# Nanobody mutations against a Eubacterium phosphoesterase

The target was a phosphoesterase from Eubacterium.

Target sequence: MKERGDNMRILVISDSHGQLGNLNEILKEAGKVDRVIHLGDAVGQDEEIREMCGCPVTIVRGNCDFYSKNELVEIVEEENVKIFATHGHRFNVEYSVNDLCNAAREEGCSVALYGHTHVPDVSYCKDVLVMNPGSISRPRQASGRPTYGIVTIGSNGEARADTYSL

Starting nanobody, numbered sequentially along the chain: QVQLVESGGGLVQAGGSLRLSCAASGSISSDDAFGWYRQAPGKQRELVAAIYDEGFAMYADSVKGRFTLSRDNAKNTVYLQMNSLKPEDTAVYYCNVEKHEDYWGQGTQVTVSS

Predicted complex (target, then binder):
Amino acid sequence: MKERGDNMRILVISDSHGQLGNLNEILKEAGKVDRVIHLGDAVGQDEEIREMCGCPVTIVRGNCDFYSKNELVEIVEEENVKIFATHGHRFNVEYSVNDLCNAAREEGCSVALYGHTHVPDVSYCKDVLVMNPGSISRPRQASGRPTYGIVTIGSNGEARADTYSL
Amino acid sequence: QVQLVESGGGLVQAGGSLRLSCAASGSISSDDAFGWYRQAPGKQRELVAAIYDEGFAMYADSVKGRFTLSRDNAKNTVYLQMNSLKPEDTAVYYCNVEKHEDYWGQGTQVTVSS
């Protein structure tokens, strides 16, 4: 049973590409989280990720996940907030988040999560909060540091998204 | 746009070897993963091998130990070395890259005679 006033906390990670060396440190930094969303390119390490996290984990299929039976898109609903989770490669996220944003709105989602670019970002597209957690193992932003994201959902159903680097 | 061109197929005796190539051009990078699929007559297309980068490849059980996949990122080309070929390896072999669309080559025929 959650205590009154506790926020729902979702750890968002992506693009591990067979290298989970940073995951334990990320879990320690994030602290207590209610679930984990992995946005794809786990490249065969799904069960290892589930075991390490020790809480519910949603994993979507990325473009490098050839044998995966995971969905390209998962709709995750927590505290009446609908989250559109995808790797993003099917939505041209290398160029813009417009197609992703439209798809999320069609599904009634107020949050959209994507990976693929290995670059952390938080923005709004119309009324949709959009976040890329970056890569936990293969960062492409100038800092070169592995990154992750946290989606926080308050008791009032408002969501925010933040990215962190190690 | 991505274009994929397979080559290297042909007729070979059982126990022999072939080396397939898939040359990629267009909007392709070293981070794009390549898959090799095959389709035998009357069968569904099946994944044979996939490569994420030069050092990381996965293989279907039916070809493990006999096939080796490698890539040359400077040339945007992947190679499938097929050894100890069996008649059941007879198929059209297709190269694939999954971006916002699935891109496929035209295929190259491999025929293994007994």

All structures were computed, and each change in binding reflects a model's assessment of the predicted interface rather than a measurement.

## CDR3 and CDR2 beside the target's arginines

The first candidate, p.Glu98Thr in CDR3, was predicted to weaken binding sharply. The nanobody's Glu98 had formed salt bridges with target Arg61 and Arg90 and a hydrogen bond with His89. With threonine, the model could not place the nanobody reliably, probably because a short, neutral side chain could neither reach nor balance those charges. The starting design remained the current lead.

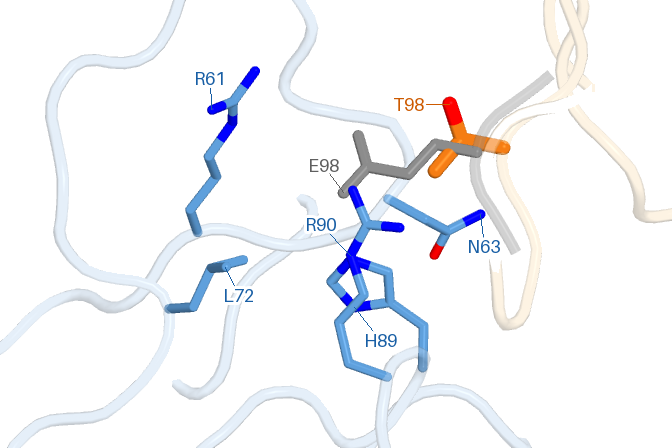
The p.Glu98Thr site with target Arg61, His89 and Arg90, showing the old side chain in gray, the new one in orange and target residues in blue. These views use one predicted model apiece and draw its polar contacts as dashes; the text counts only contacts that most of the models share.

In CDR2, p.Asp53Ser weakened predicted binding. Aspartate had made a salt bridge with target Arg138, which serine only grazed. The nanobody's Asp31 also lost its packing against target Arg140, and its Ala33 lost contact with target Cys64, suggesting that the charge pair helped seat neighboring CDR1.

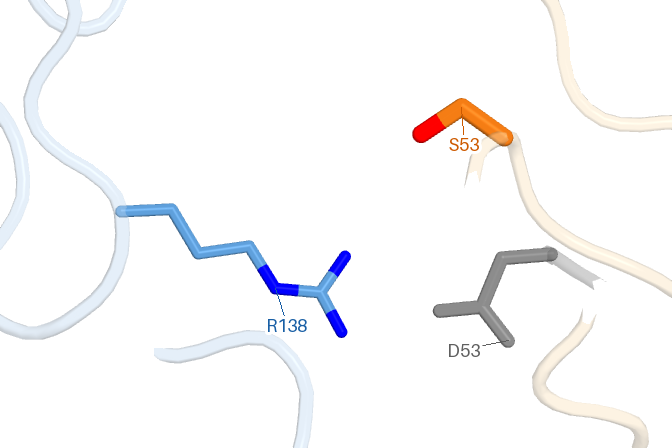
The p.Asp53Ser mutation beside target Arg138.

Further along CDR2, p.Phe56Met left predicted binding essentially unchanged. Phenylalanine had rested against target Val43, whereas methionine found no consistent partner. That hydrophobic contact seemed to contribute little, and the current lead kept its phenylalanine.

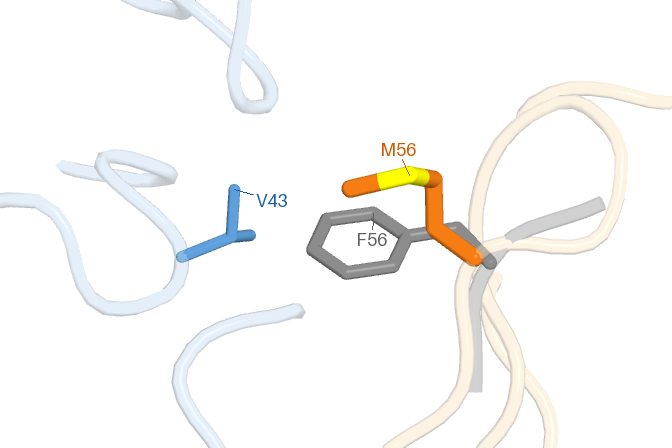
The p.Phe56Met mutation with target Val43.

Back in CDR3, p.Glu98Trp brought a large predicted loss of binding. The glutamate's links to target Arg61, His89 and Arg90 gave way to an uncertain docking. Since both a small polar residue and a large aromatic one had done badly, the negative charge was probably what this basic site needed.

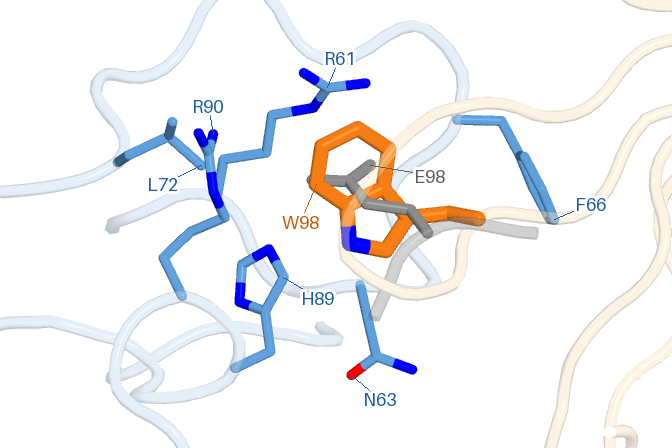
The p.Glu98Trp site among target Arg61, His89 and Arg90.

## CDR1 and CDR2 around target Cys64 and Phe66

The CDR1 mutation p.Ala33Leu was predicted to weaken binding severely. Alanine's methyl group had sat against target Cys64 and Phe66, and with leucine no dependable binding geometry emerged. The patch was hydrophobic, but it apparently had too little room for a larger side chain.

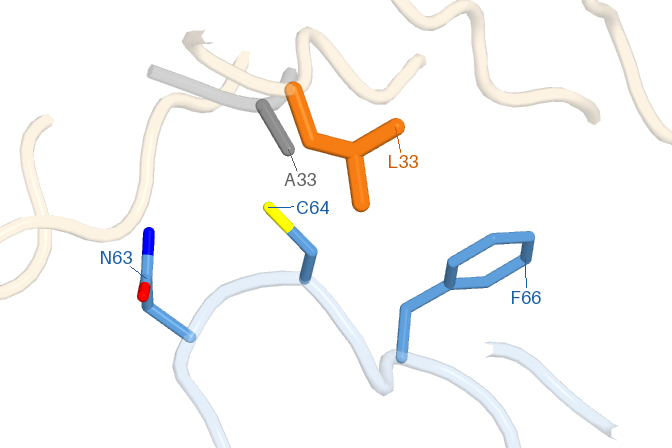
The p.Ala33Leu site next to target Asn63, Cys64 and Phe66.

One position earlier, p.Asp32Leu reduced predicted binding. Neither side chain held a lasting contact with the target, and the only addition was packing between the nanobody's Glu98 and target Asn63. The contacts did not explain the decline.

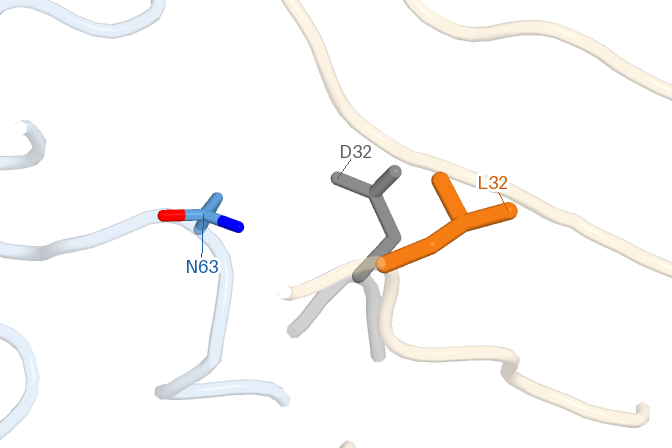
The p.Asp32Leu mutation with target Asn63.

Predicted binding weakened with p.Ala33Val, though less than with leucine at that position. Valine retained alanine's contacts with target Cys64 and Phe66 and also reached Asn63. The trend from alanine through valine to leucine suggested that added contact here came with crowding.

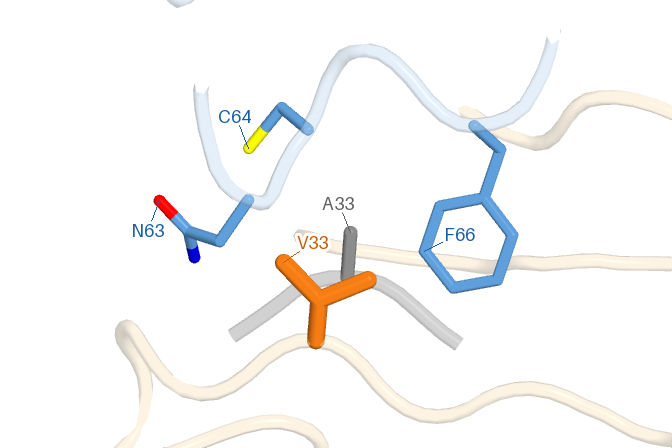
The p.Ala33Val mutation against target Asn63, Cys64 and Phe66.

The next candidate, p.Tyr52Leu in CDR2, was predicted to strengthen binding and became the current lead. Tyrosine had touched target Val43, Cys64 and Phe66 and hydrogen-bonded to the Cys64 backbone; leucine kept only the packing against Cys64. Elsewhere, the nanobody's Asp31 gained a backbone hydrogen bond to target Asn63, and its Asp32 came near the similarly charged target Glu94.

Packing of nanobody Asp31 against target Arg140 and of nanobody Ala33 against target Cys64 disappeared, as did the backbone hydrogen bond from framework Ala60 to target Tyr67. The smaller side chain may have let the nanobody settle into a better position despite these losses.

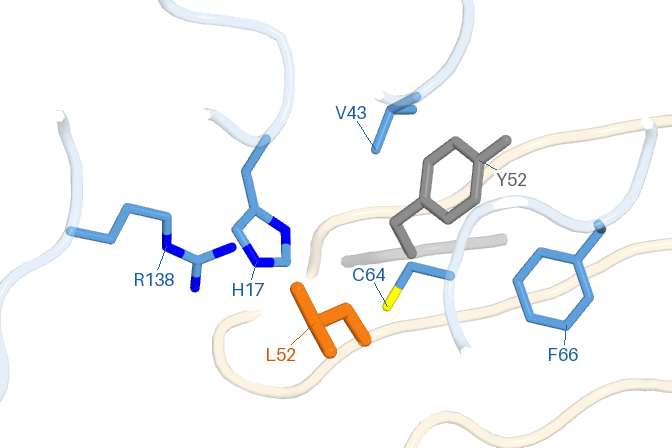
The p.Tyr52Leu mutation with target Val43, Cys64 and Phe66.

## The polar rim near target Arg90, Glu94, Arg138 and Arg140

On this leucine background, p.Glu101Asp in CDR3 was predicted to weaken binding. Both acids made only glancing contact with target Arg90, so the contacts gave no clear reason why shortening the side chain mattered.

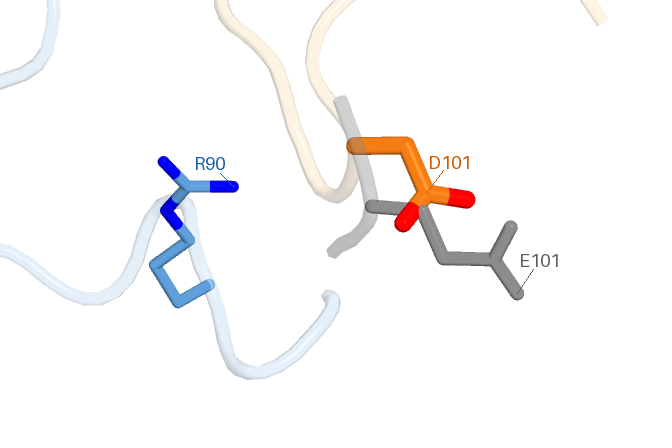
The p.Glu101Asp mutation near target Arg90.

A steep fall in predicted binding followed p.Asp32Gln in CDR1. Glutamine removed the apparent repulsion from target Glu94 but found no stable partner. The nanobody's Leu52 gained contact with target Phe66, while its Asp31 lost the backbone hydrogen bond to target Asn63. Together with the leucine result at position 32, this hinted that aspartate helped shape CDR1.

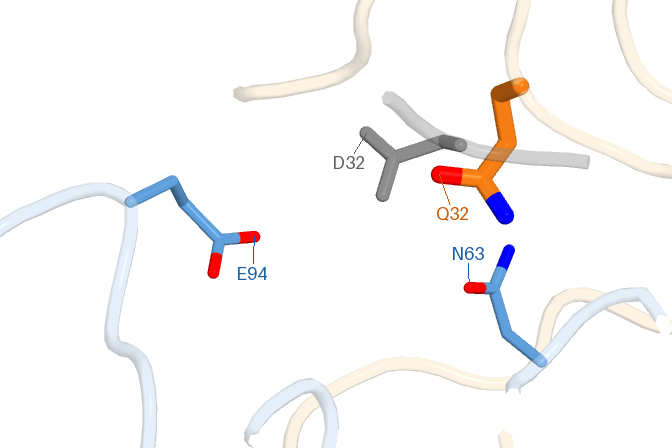
The p.Asp32Gln site with target Asn63 and Glu94.

Lengthening the CDR2 acid with p.Asp53Glu weakened predicted binding, even though the salt bridge to target Arg138 survived. Framework Ala60 regained its backbone hydrogen bond to target Tyr67, but nanobody Asp31 lost its bond to target Asn63, and nanobody Asp32 moved away from target Glu94. Serine had lacked the charge; glutamate probably held it at a distance that shifted CDR1.

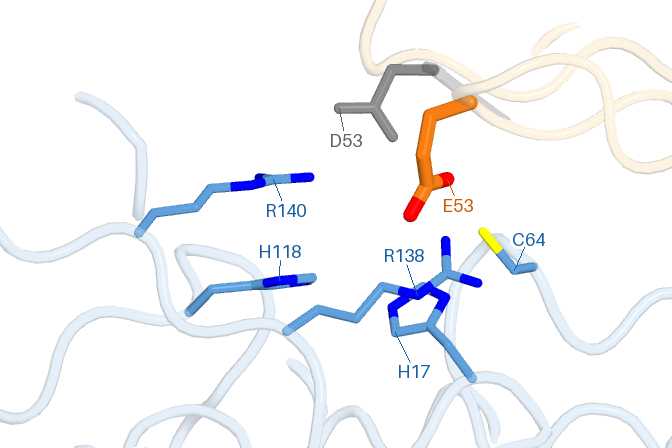
The p.Asp53Glu mutation with target Arg138 and Arg140.

With p.Ser30Tyr in CDR1, the model predicted weaker binding. Serine had only brushed target Arg140, whereas tyrosine lay against it and formed a hydrogen bond. Such pairing often suits arginine, and the new contacts did not account for the loss.

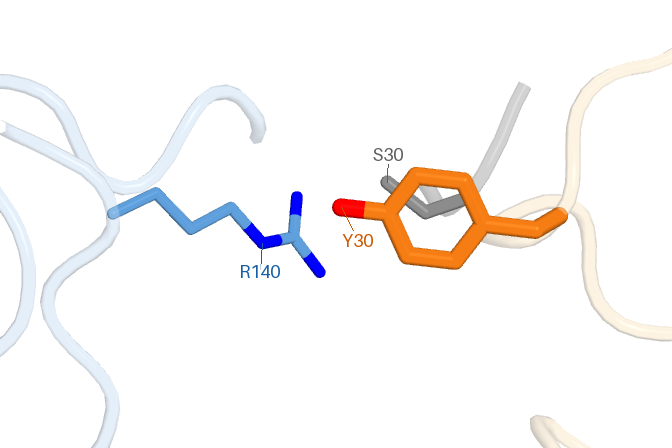
The p.Ser30Tyr mutation beside target Arg140.

For p.Glu54Gln in CDR2, the prediction was a decline in binding. Neither residue engaged the target steadily, but the nanobody's Asp31 traded its backbone hydrogen bond to target Asn63 for packing against Arg140. The acid may have acted at a distance, favoring this arginine-rich surface without a direct salt bridge.

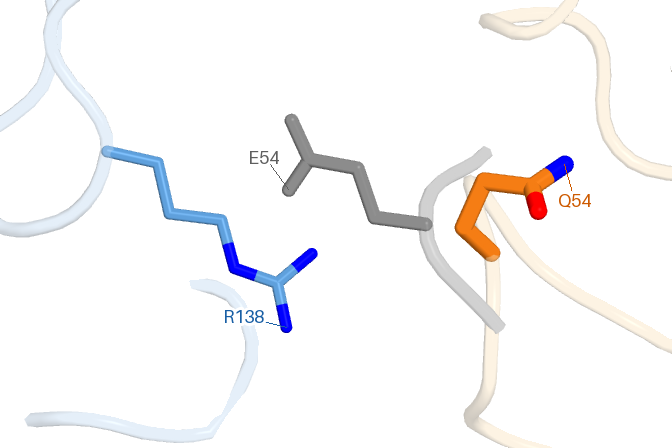
The p.Glu54Gln site with target Arg138.

In CDR3, p.His100Glu strengthened predicted binding and joined Leu52 in the current lead. Histidine had made a main-chain hydrogen bond with the backbone of target His89, and had both touched and hydrogen-bonded to target Asn92. Glutamate retained only the packing against Asn92. The direct contacts did not explain the gain, although extra negative charge near target Arg90 might have helped.

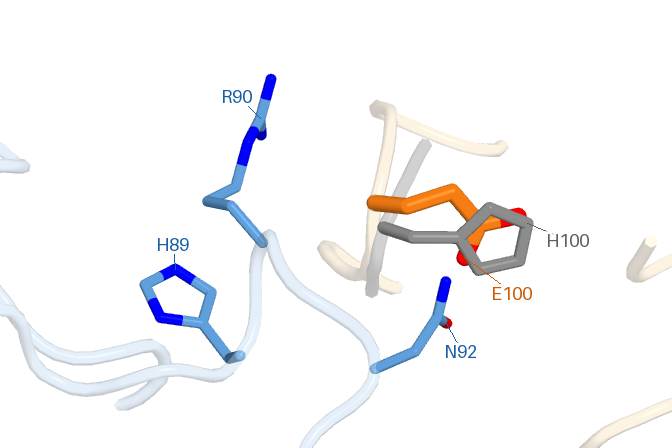
The p.His100Glu mutation with target His89, Arg90 and Asn92.

## The CDR loops from target Cys64 to Glu94

Returning to CDR2, p.Leu52Pro was predicted to weaken binding. Proline still touched target Cys64, as leucine had, but the nanobody's Phe56 lost contact with target Val43. Proline's constrained backbone may have distorted the loop. Of the residues tried here, leucine seemed to offer the best balance of modest bulk and backbone freedom.

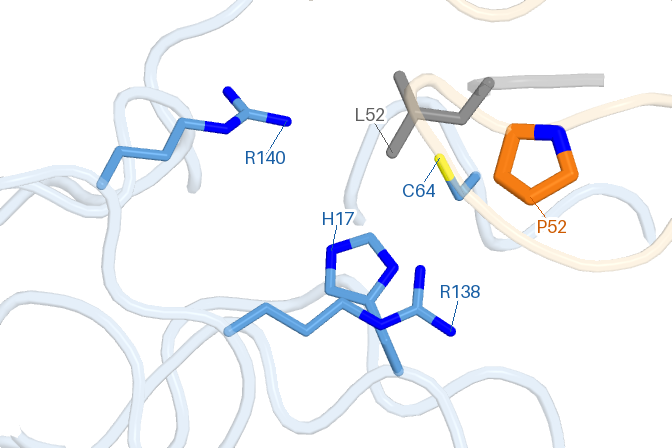
The p.Leu52Pro mutation with target Cys64, Arg138 and Arg140.

Reversing a CDR1 charge with p.Asp32Lys caused a large drop in predicted binding. Aspartate's proximity to target Glu94 made lysine a chemically plausible partner, yet the model produced no trustworthy arrangement of the complex. Hydrophobic, neutral polar and basic replacements had all fared worse, consistent with a role for aspartate in loop shape or overall charge.

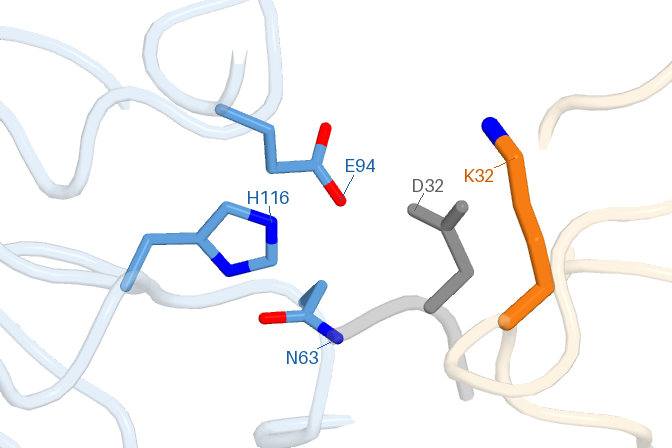
The p.Asp32Lys site with target Asn63, Glu94 and His116.

The CDR3 mutation p.Lys99Leu was predicted to weaken binding greatly. Leucine preserved the backbone hydrogen bond to target Arg90 but could not replace lysine's salt bridge with target Glu94. On the nanobody, Asp31, Phe56 and Met58 lost their respective contacts with target Asn63, Val43 and Phe66. Its Leu52 reached target Phe66 and its Asp53 paired with target Arg140, so removing the lysine appeared to shift the wider interface.

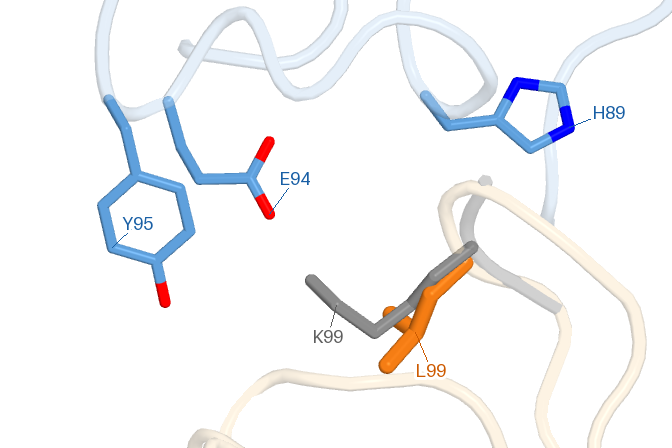
The p.Lys99Leu mutation with target His89, Glu94 and Tyr95.

In CDR1, p.Asp31Asn was predicted to strengthen binding and was carried forward. Aspartate had formed a salt bridge with target Arg140 and touched His116. Asparagine gave these up, kept the backbone hydrogen bond to target Asn63, hydrogen-bonded to both Arg140 and Glu94, and nestled against Glu94. The nanobody's Ser29 also gained a hydrogen bond to that glutamate. An amide can both donate and accept hydrogen bonds, which probably suited a position between opposite charges.

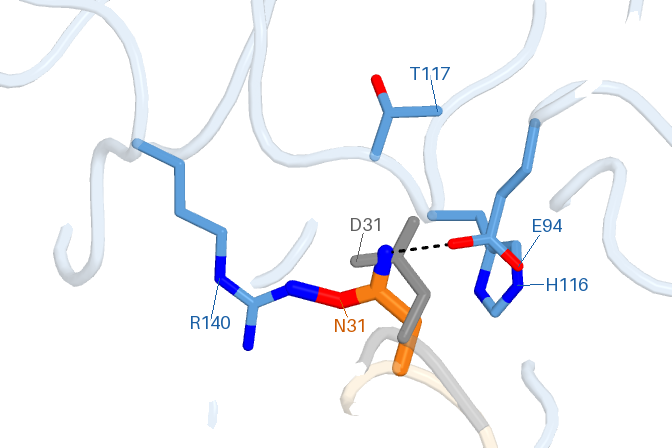
The p.Asp31Asn mutation with target Glu94, His116 and Arg140.

## The assembled interface

The best design combined p.Tyr52Leu, p.His100Glu and p.Asp31Asn. It was predicted to bind much more strongly than the starting nanobody, with a confidently modelled interface.

Final sequence: QVQLVESGGGLVQAGGSLRLSCAASGSISSNDAFGWYRQAPGKQRELVAAILDEGFAMYADSVKGRFTLSRDNAKNTVYLQMNSLKPEDTAVYYCNVEKEEDYWGQGTQVTVSS

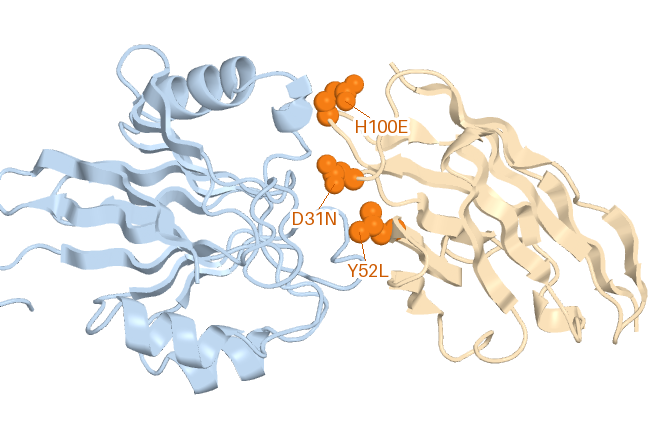
The final complex, with the target in pale blue, the nanobody in pale orange and side chains that differ from the start as orange spheres.

## What this target asks of a binder

The predictions favored well-placed acids opposite the target's arginines. Nanobody Glu98 against target Arg61, His89 and Arg90 was especially sensitive, and nanobody Asp53 appeared to need both its charge and its short reach toward target Arg138. Nanobody Asp102 also paired with target Arg90, though it was never varied. Glutamate was preferred to histidine at nanobody position 100, beside target Asn92.

Around target Cys64, Phe66 and Tyr67, the predictions favored hydrophobic side chains of restrained size: alanine at nanobody position 33 and leucine at 52, supported by the untested Leu47, Ala50 and Met58. Position 56 tolerated methionine. Between target Glu94 and Arg140, a neutral amide at nanobody position 31 was preferred to an acid. Nanobody Lys99 was worth keeping, although its salt bridge to target Glu94 was not evident in the final model.

The changes to avoid, by these predictions, were added bulk at nanobody positions 30 and 33, proline at 52, and replacement of Asp32, Glu54 or Glu101 despite their scant direct contact. Across this interface, additional contacts alone were a poor guide to predicted binding.